The target is a PRC domain containing protein.

Target sequence: MWTAPEQLDGPLGDDVIGYDVQAPDGSVGPVVRLSPVPGFDHLVIDAGVWKFGRSVVVPAGMVTAVEHGERVIKVRCTREEIKDAPRFERDQDTGDLFYLRRLGAHYESLTAAAG

Starting minibinder: SLAAKRARWEAFIAKIARLMDLIDMFMRGDPKAGVTAKQLIKKIEGMIKEIEVVIKKIEKNVKVKKDRIVIRILKNAKRRFKDIKKELEKELNN

Predicted complex (target, then binder):
Amino acid sequence: MWTAPEQLDGPLGDDVIGYDVQAPDGSVGPVVRLSPVPGFDHLVIDAGVWKFGRSVVVPAGMVTAVEHGERVIKVRCTREEIKDAPRFERDQDTGDLFYLRRLGAHYESLTAAAG
Amino acid sequence: SLAAKRARWEAFIAKIARLMDLIDMFMRGDPKAGVTAKQLIKKIEGMIKEIEVVIKKIEKNVKVKKDRIVIRILKNAKRRFKDIKKELEKELNN
């Protein structure tokens, strides 16, 4: 869940900051930062357009493609699934292991259900 | 080696996650938790001590910015566990 699939064209690096994250049901927003937490690789995305100025967090394991020419990251999770994820509070650090654990459980439940 | 260090880190994080799961089960009254409040407090105290040991080891050998970020993450986890322990102790005394 927290590790990007091996089939990607290399690891996710800081060069993807600013890329548009696209879900099957539409754009989520641009990447604003990457995970500082070893073993909890994730994207922090500015979803202000549809979440009223809030960021959302998506585990790297949800990434299906990185298209550098178009500056796009594709994810398999939907915007609705991201909407239902544990809310990332503005004063919360993505380095909060309690939050990251709840987030991981949410996305793991989606993978099991989709199976 | 780098691979061994990563494996130890992942094992430690998994141990923290299992304790967080146990706390969640206990707090919602799930009988599968299988522990008393006293037993859970003891497990939390043990985890706090383990986190302190890991922080001290990293502090002795801080070489990159990532090491300081890891320390901050662990200190936050310790603080959250201390708060949970206080809440459980409060319940026992009521």

Every structure and binding outcome described here was predicted by computer, and none was measured.

The first variant made the substitution Ala77Met in the binder's third helix, where alanine only grazed the target's Leu97 and Phe98. It scored below the starting design, which remained the reference. No reliable binding pose emerged, but a long methionine may have needed more room than this spot against the target's helix offered.

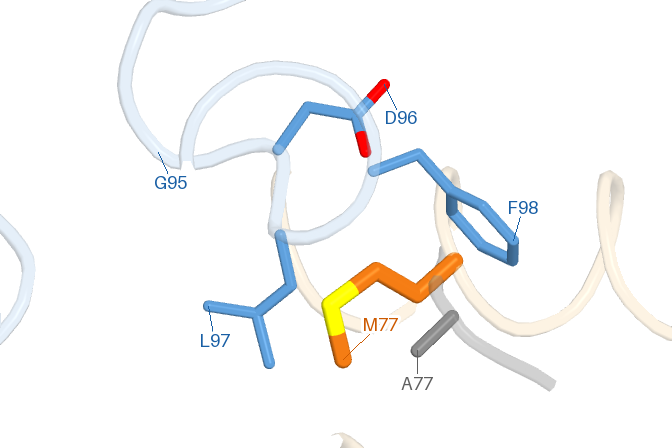
Ala77Met, with the old side chain in gray, the new one in orange and target residues Gly95, Asp96, Leu97 and Phe98 in blue. Throughout, dashed lines are the polar contacts of just the one model drawn; only those that persist from model to model count as bonds in the text.

Ala77Thr replaced the same lightly touching alanine with a short, branched side chain. This variant scored about level with the reference and was not kept. Threonine rested against the target's Leu97, while binder Arg72 lost its salt bridge to target Asp93. The position seemed able to absorb a small increase in size without profiting from it.

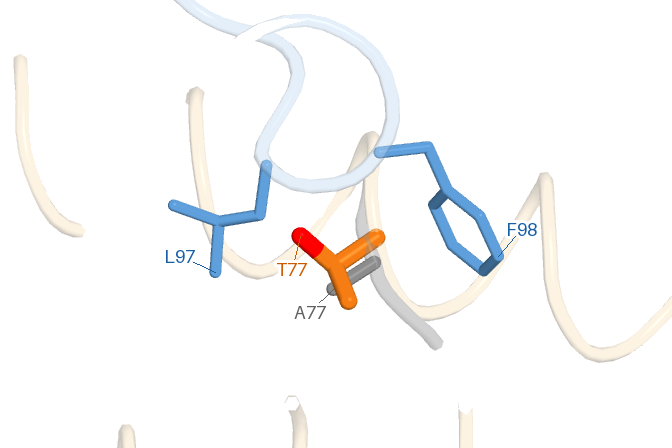
Ala77Thr beside the target's Leu97 and Phe98.

Arg80Gln + Phe81Leu + Lys82Glu changed three consecutive residues of the third helix. Arg80 had paired with the target's Asp96, both Arg80 and Phe81 had leaned on its Phe98, and Lys82 had made no lasting contact. The variant scored below the reference, and its placement was uncertain. Losing a charge pair and an aromatic neighbor for Phe98 could explain that, though no single substitution could be blamed.

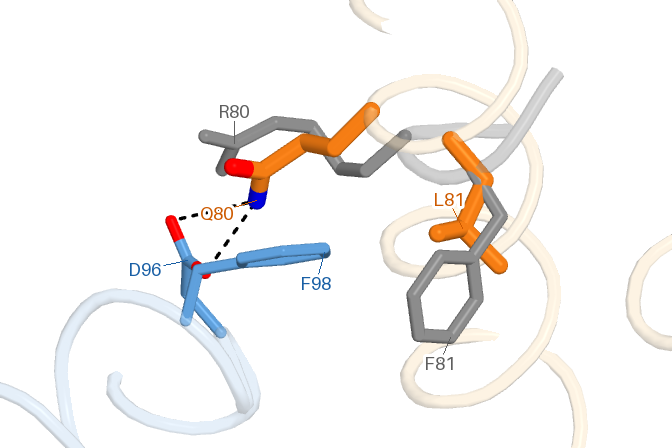
Arg80Gln and Phe81Leu with target residues Asp96 and Phe98.

Next came Asp21Tyr + Asn76Arg. Asp21, in the binder's first helix, had formed a salt bridge with target Arg101, while Asn76, in the third, had brushed target Asp96. The pair scored below the reference and gave no dependable pose. Tyrosine cannot supply a negative charge, and an arginine near Asp96 apparently did not compensate.

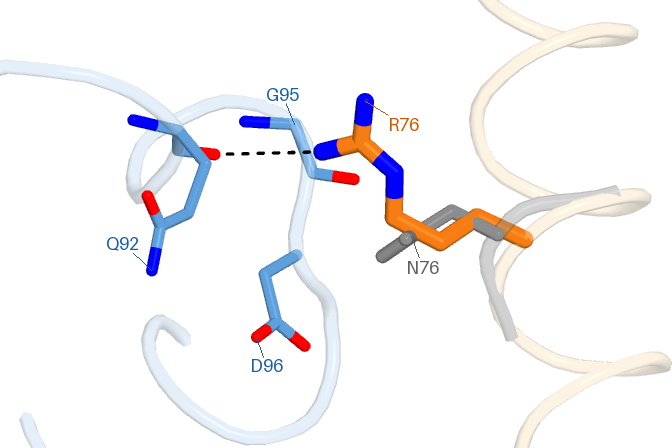
Asn76Arg near the target's Gln92, Gly95 and Asp96.

Met20Ser + Ala77Trp + Phe81Leu altered three binder residues around the target's Phe98. Phe81 had pressed against that ring, Ala77 had just reached it, and Met20, from the first helix, had covered it along with target Leu97 and Arg101. This combination scored far below the reference. The complex could not be modelled with confidence, but stripping nonpolar surface from one spot while crowding another with tryptophan plausibly spoiled the fit.

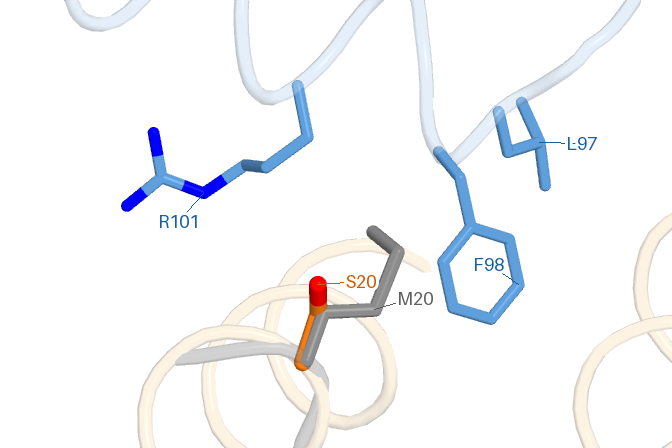
Met20Ser, overlaid on the reference's pose, with target Leu97, Phe98 and Arg101.

In Arg72Lys + Ala77Val, the third helix exchanged the arginine that paired with target Asp93 and the alanine beside target Leu97 and Phe98. The variant scored below the reference, with no clear binding geometry. Lysine keeps the positive charge and valine is close to the tolerated threonine in size, so the cause was not evident.

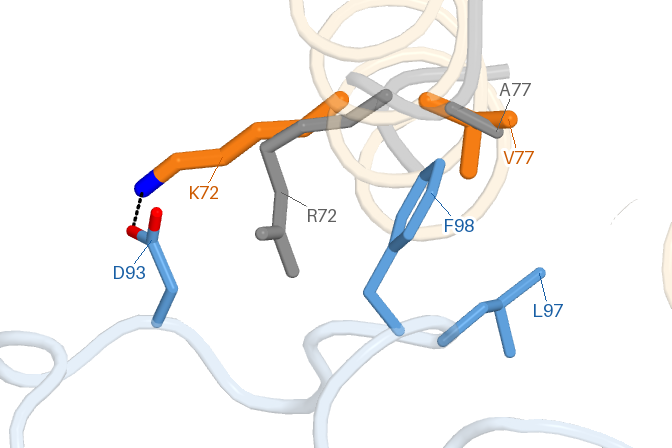
Ala77Val and Arg72Lys alongside the target's Asp93, Leu97 and Phe98.

Met20Arg + Lys66Arg + Ala77Gly involved the methionine and alanine facing the target's Leu97 and Phe98, plus a third-helix lysine that lay against Pro38 in a target loop. It scored far below the reference and could not be placed reliably. A charge on the hydrophobic patch was a likely burden, and glycine may also have loosened the binder's helix.

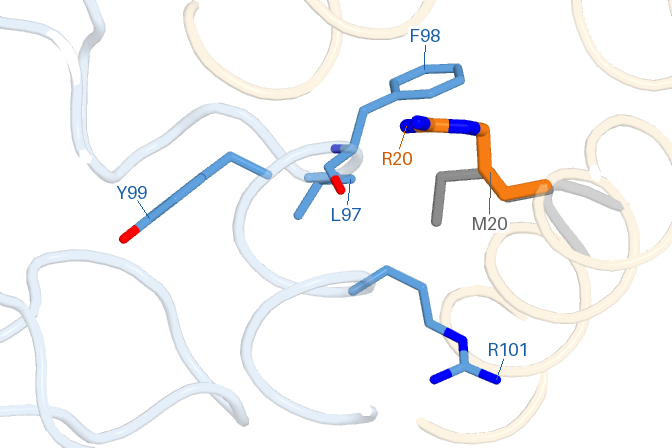
Met20Arg, superimposed on the reference's pose, among target residues Leu97, Phe98, Tyr99 and Arg101.

Ile73His + Asn76Tyr + Arg80Leu ran along one face of the third helix. Ile73 had nestled among the target's Val37, Gly95 and Leu97, Asn76 had skimmed its Asp96, and Arg80 had engaged both Asp96 and Phe98. The result scored far below the reference. With the pose unresolved, one reasonable guess was that a polar ring suited the nonpolar niche poorly, and that removing arginine's charge added to the cost.

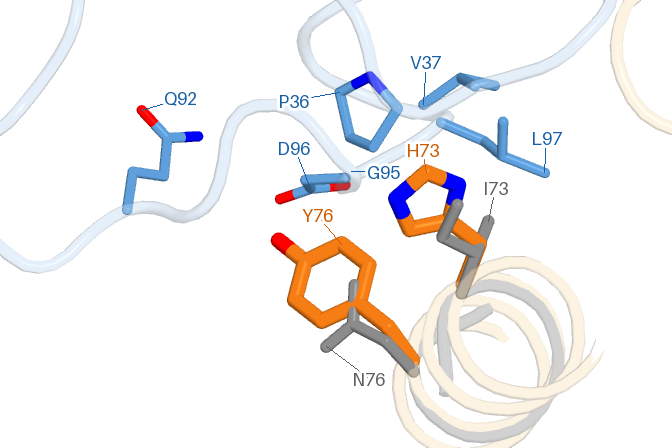
Ile73His and Asn76Tyr, laid onto the reference's pose, near target Val37, Gly95, Asp96 and Leu97.

Ile73Lys + Arg80Leu again replaced the nestled isoleucine and the arginine paired with target Asp96, this time leaving binder Asn76 alone. It too scored far below the reference and lacked a convincing pose. The tyrosine was therefore not needed for a large drop. Burying lysine's charge was probably costly, although its effect could not be separated from that of Arg80Leu.

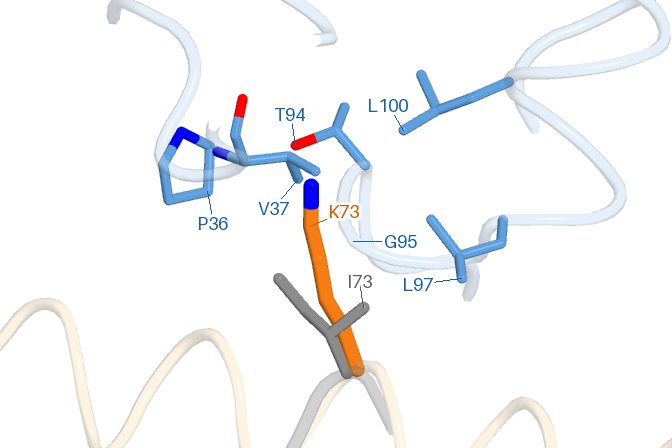
Ile73Lys, placed in the reference's pose, with target residues including Val37, Gly95, Leu97 and Leu100.

Asn76Ala + Arg80Ile changed the two binder residues next to the target's Asp96, one a glancing neighbor and the other its salt-bridge partner. The variant scored below the reference, and no trustworthy complex was predicted. Two nonpolar side chains would have left that aspartate without a polar partner, which may account for the decline.

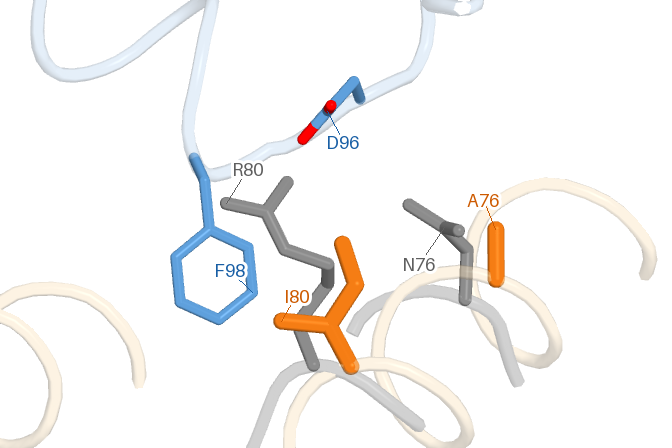
Arg80Ile and Asn76Ala opposite the target's Asp96 and Phe98.

Arg72Tyr + Phe81Val swapped out the binder's partner for target Asp93 and one of the side chains resting on target Phe98. It scored below the reference, leaving the new contacts undetermined. Valine may have been too short to fill the space left by phenylalanine, or tyrosine may have fitted poorly beside the acidic loop.

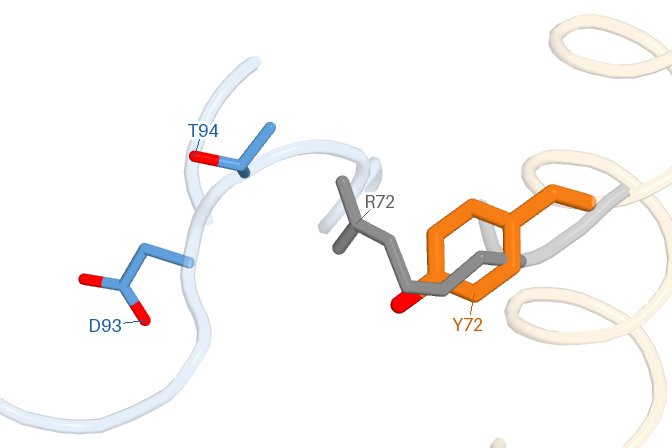
Arg72Tyr next to target residues Asp93 and Thr94.

Ala17Asp + Asn76Lys put charges at two lightly engaged binder positions, Ala17 in the first helix near target Arg101, and Asn76 near target Asp96. This variant scored below the reference and yielded no settled pose. Both new charges were opposite to their target neighbors, but perhaps neither could pair closely enough to repay the cost of shedding water.

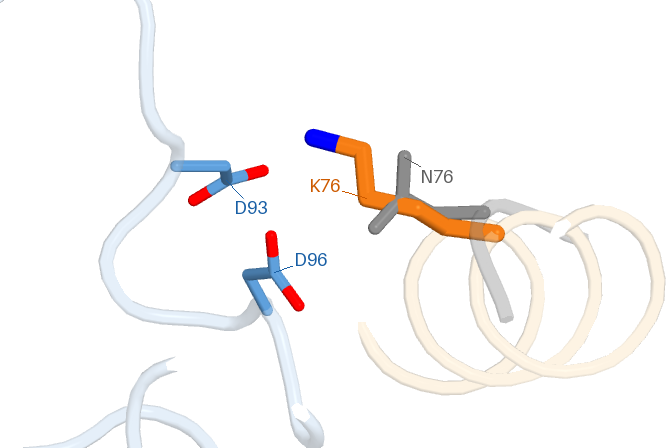
Asn76Lys with the target's Asp93 and Asp96.

Ala17Val + Ile73Val enlarged the alanine at the edge of target Arg101 and trimmed the isoleucine among target Val37, Gly95 and Leu97. The variant scored above the reference and took its place. Val17 now lay against Arg101, and Val73 kept the isoleucine's neighbors. Elsewhere, binder Asn76 gained a hydrogen bond to target Asp96, and binder Arg72 lost its bridge to target Asp93. Fuller packing at position 17 or a closer seat at position 73 may have helped, but the two were not tested separately.

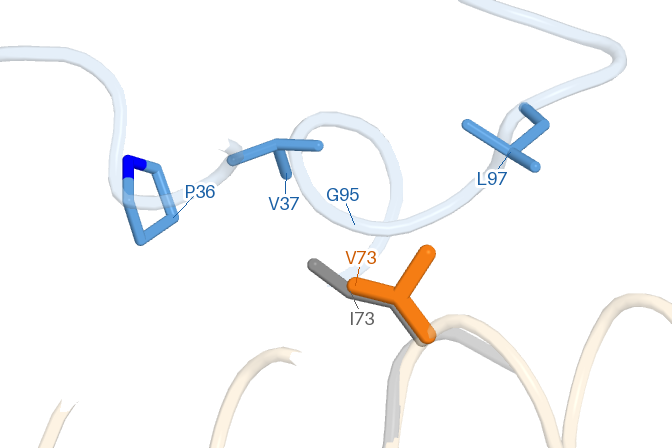
Ile73Val amid target residues Pro36, Val37, Gly95 and Leu97.

On this new reference, Met20Arg alone replaced the methionine spanning the target's Leu97, Phe98 and Arg101. It scored far below the reference, with no credible bound arrangement. Here the loss belonged to one substitution, probably because it forced a positive charge against two hydrophobic side chains and close to another arginine.

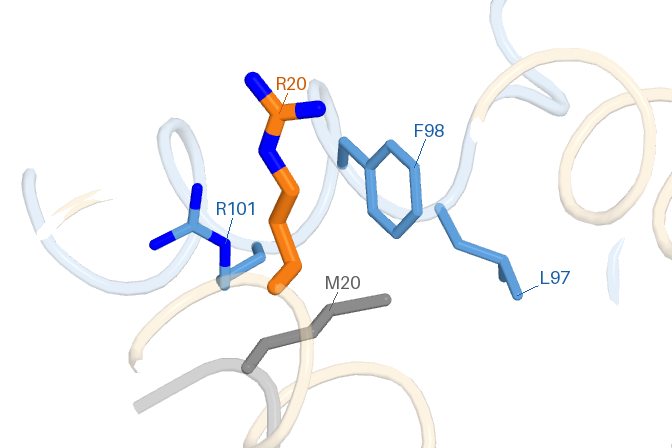
Met20Arg facing the target's Leu97, Phe98 and Arg101.

Asp21Arg + Asp24Arg reversed two charges on the first helix, both of which formed salt bridges with target Arg101 in the reference. The double substitution scored far below it. Although the pose was uncertain, turning two attractions into repulsions offered a straightforward explanation.

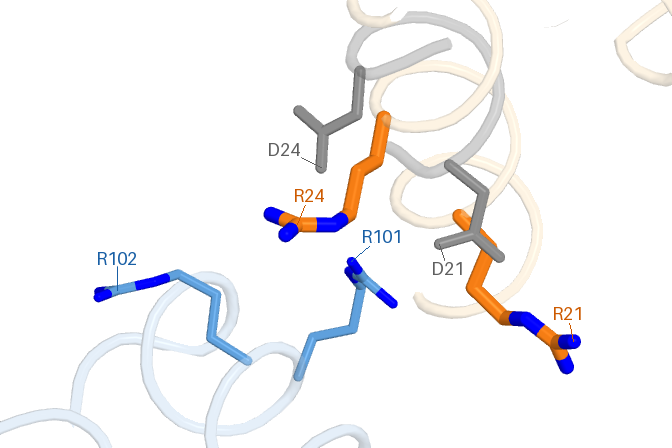
Asp24Arg and Asp21Arg near target Arg101 and Arg102.

Lys66Leu changed only the third-helix lysine that lay on the target's Pro38. It scored far above the reference and was carried forward. Leucine kept the proline contact, and binder Arg6 now touched Pro38 too, while forming a hydrogen bond to the backbone of target Pro36 and a salt bridge with target Asp41. Binder Phe81 lost its contact with target Phe98. Leucine probably suited the nonpolar proline ring better, and removing lysine's charge may have made it easier for Arg6 to approach.

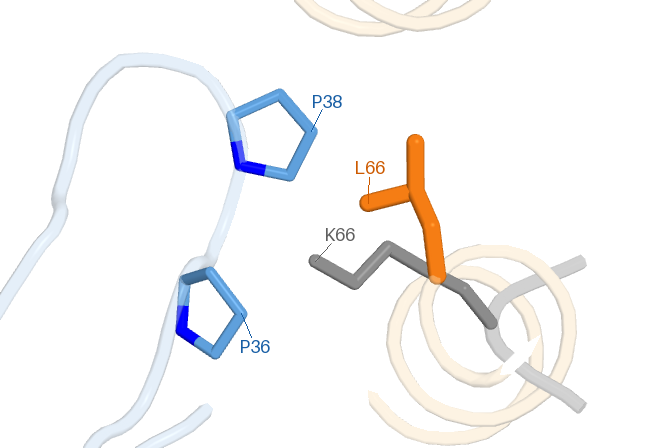
Lys66Leu beside the target's Pro36 and Pro38.

Ile69Pro + Ile84Leu replaced two third-helix isoleucines, the first touching target Pro36 and Val37 and the second target Phe98. The variant scored below the reference and was set aside. Leu84 still met Phe98, but Pro69 reached only Pro36, and binder Arg6 lost its hydrogen bond to the target backbone. Proline, which is short and can distort a helix, was the likelier cause.

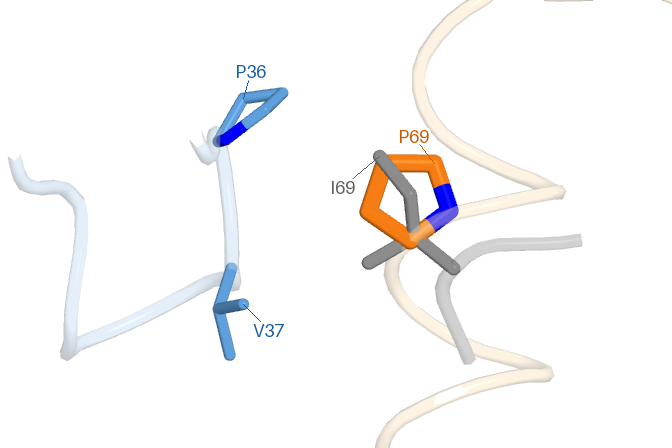
Ile69Pro with target residues Pro36 and Val37.

Ile13Met altered a first-helix residue that contacted the target's Pro38, Phe40 and Leu97. It scored about the same as the reference, so isoleucine stayed. Methionine held on to Pro38 and Leu97 but not Phe40. Binder Phe81 regained target Phe98, while binder Arg6 slipped off Pro38. These small gains and losses may have cancelled out.

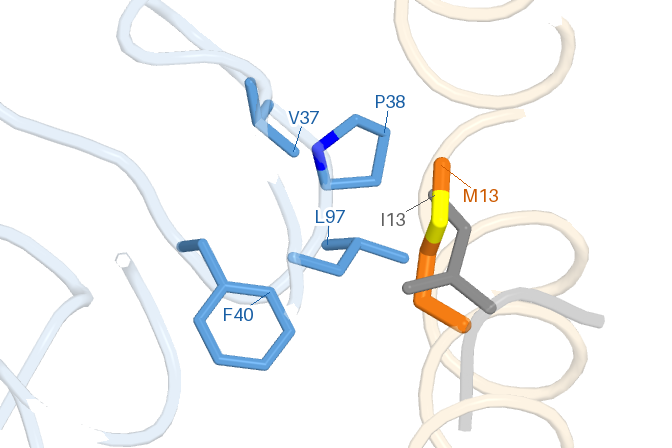
Ile13Met among the target's Val37, Pro38, Phe40 and Leu97.

Trp9Tyr + Met20Ile + Ile69Leu spanned both contacting helices. On the target, Trp9 had touched Pro38, Met20 had covered Leu97, Phe98 and Arg101, and Ile69 had met Pro36 and Val37. This variant scored above the reference and replaced it. Tyr9 and Leu69 kept their predecessors' partners, while Ile20 retained Leu97 and Phe98. Binder Asp21 gained packing against Arg101, binder Asp24 lost its salt bridge there, and binder Phe81 returned to Phe98. Similar chemistry in different shapes may have tightened the fit, though no one substitution could take the credit.

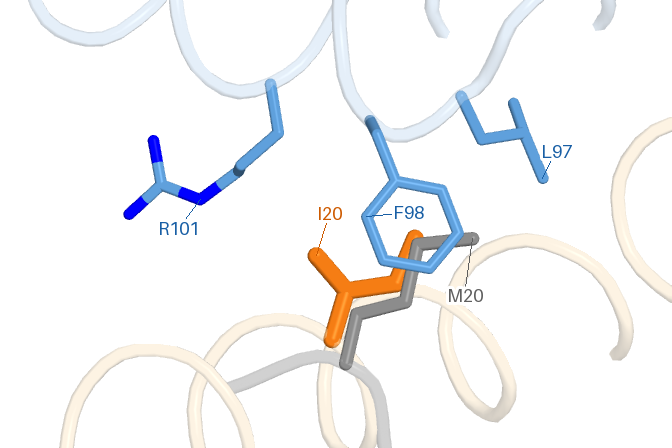
Met20Ile alongside target Leu97, Phe98 and Arg101.

That variant was the best overall and scored far above the starting design. It carried Trp9Tyr + Ala17Val + Met20Ile + Lys66Leu + Ile69Leu + Ile73Val, and its interface was predicted with confidence.

Final minibinder: SLAAKRARYEAFIAKIVRLIDLIDMFMRGDPKAGVTAKQLIKKIEGMIKEIEVVIKKIEKNVKVKLDRLVIRVLKNAKRRFKDIKKELEKELNN

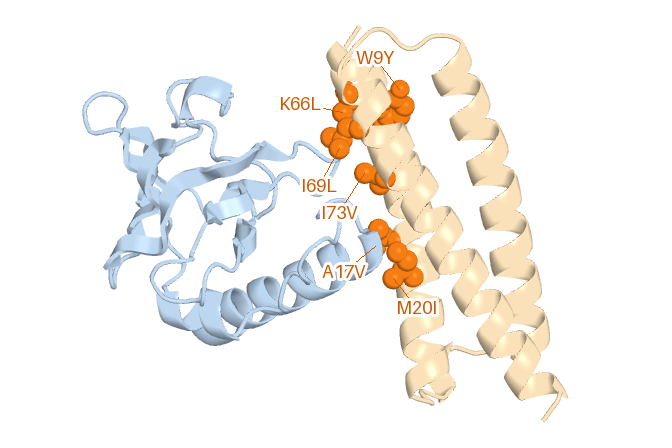
The whole final complex, with the target in pale blue, the binder in pale orange and side chains that differ from the start as orange spheres.

Taken together, the predictions favored a binder that covered two hydrophobic areas of the target with uncharged side chains. The loop from Pro36 to Phe40 was met by binder Tyr9, Ile13, Leu66, Leu69 and Val70, with leucine at position 66 the clearest single gain. The helical patch at Leu97 and Phe98 was met by binder Ile16, Ile20, Phe81 and Ile84. Binder Val73 linked the two areas, and Val17 reached target Phe40 and Arg101.

Around that core, the favored design matched the target's charges. Binder Asp21 faced Arg101, while binder Arg6, Lys65, Arg72 and Arg80 paired with target Asp41, Asp14, Asp93 and Asp96, respectively, and binder Asn76 added a hydrogen bond to Asp96. The Arg72 bridge looked dispensable, since it could disappear without an overall penalty.

The predictions argued most directly against arginine at binder position 20 and a long side chain at 77, where alanine or threonine fitted. Combined substitutions also suggested avoiding polar or charged residues at 73, positive charges at 21 and 24, proline at 69 and the loss of arginine at 80.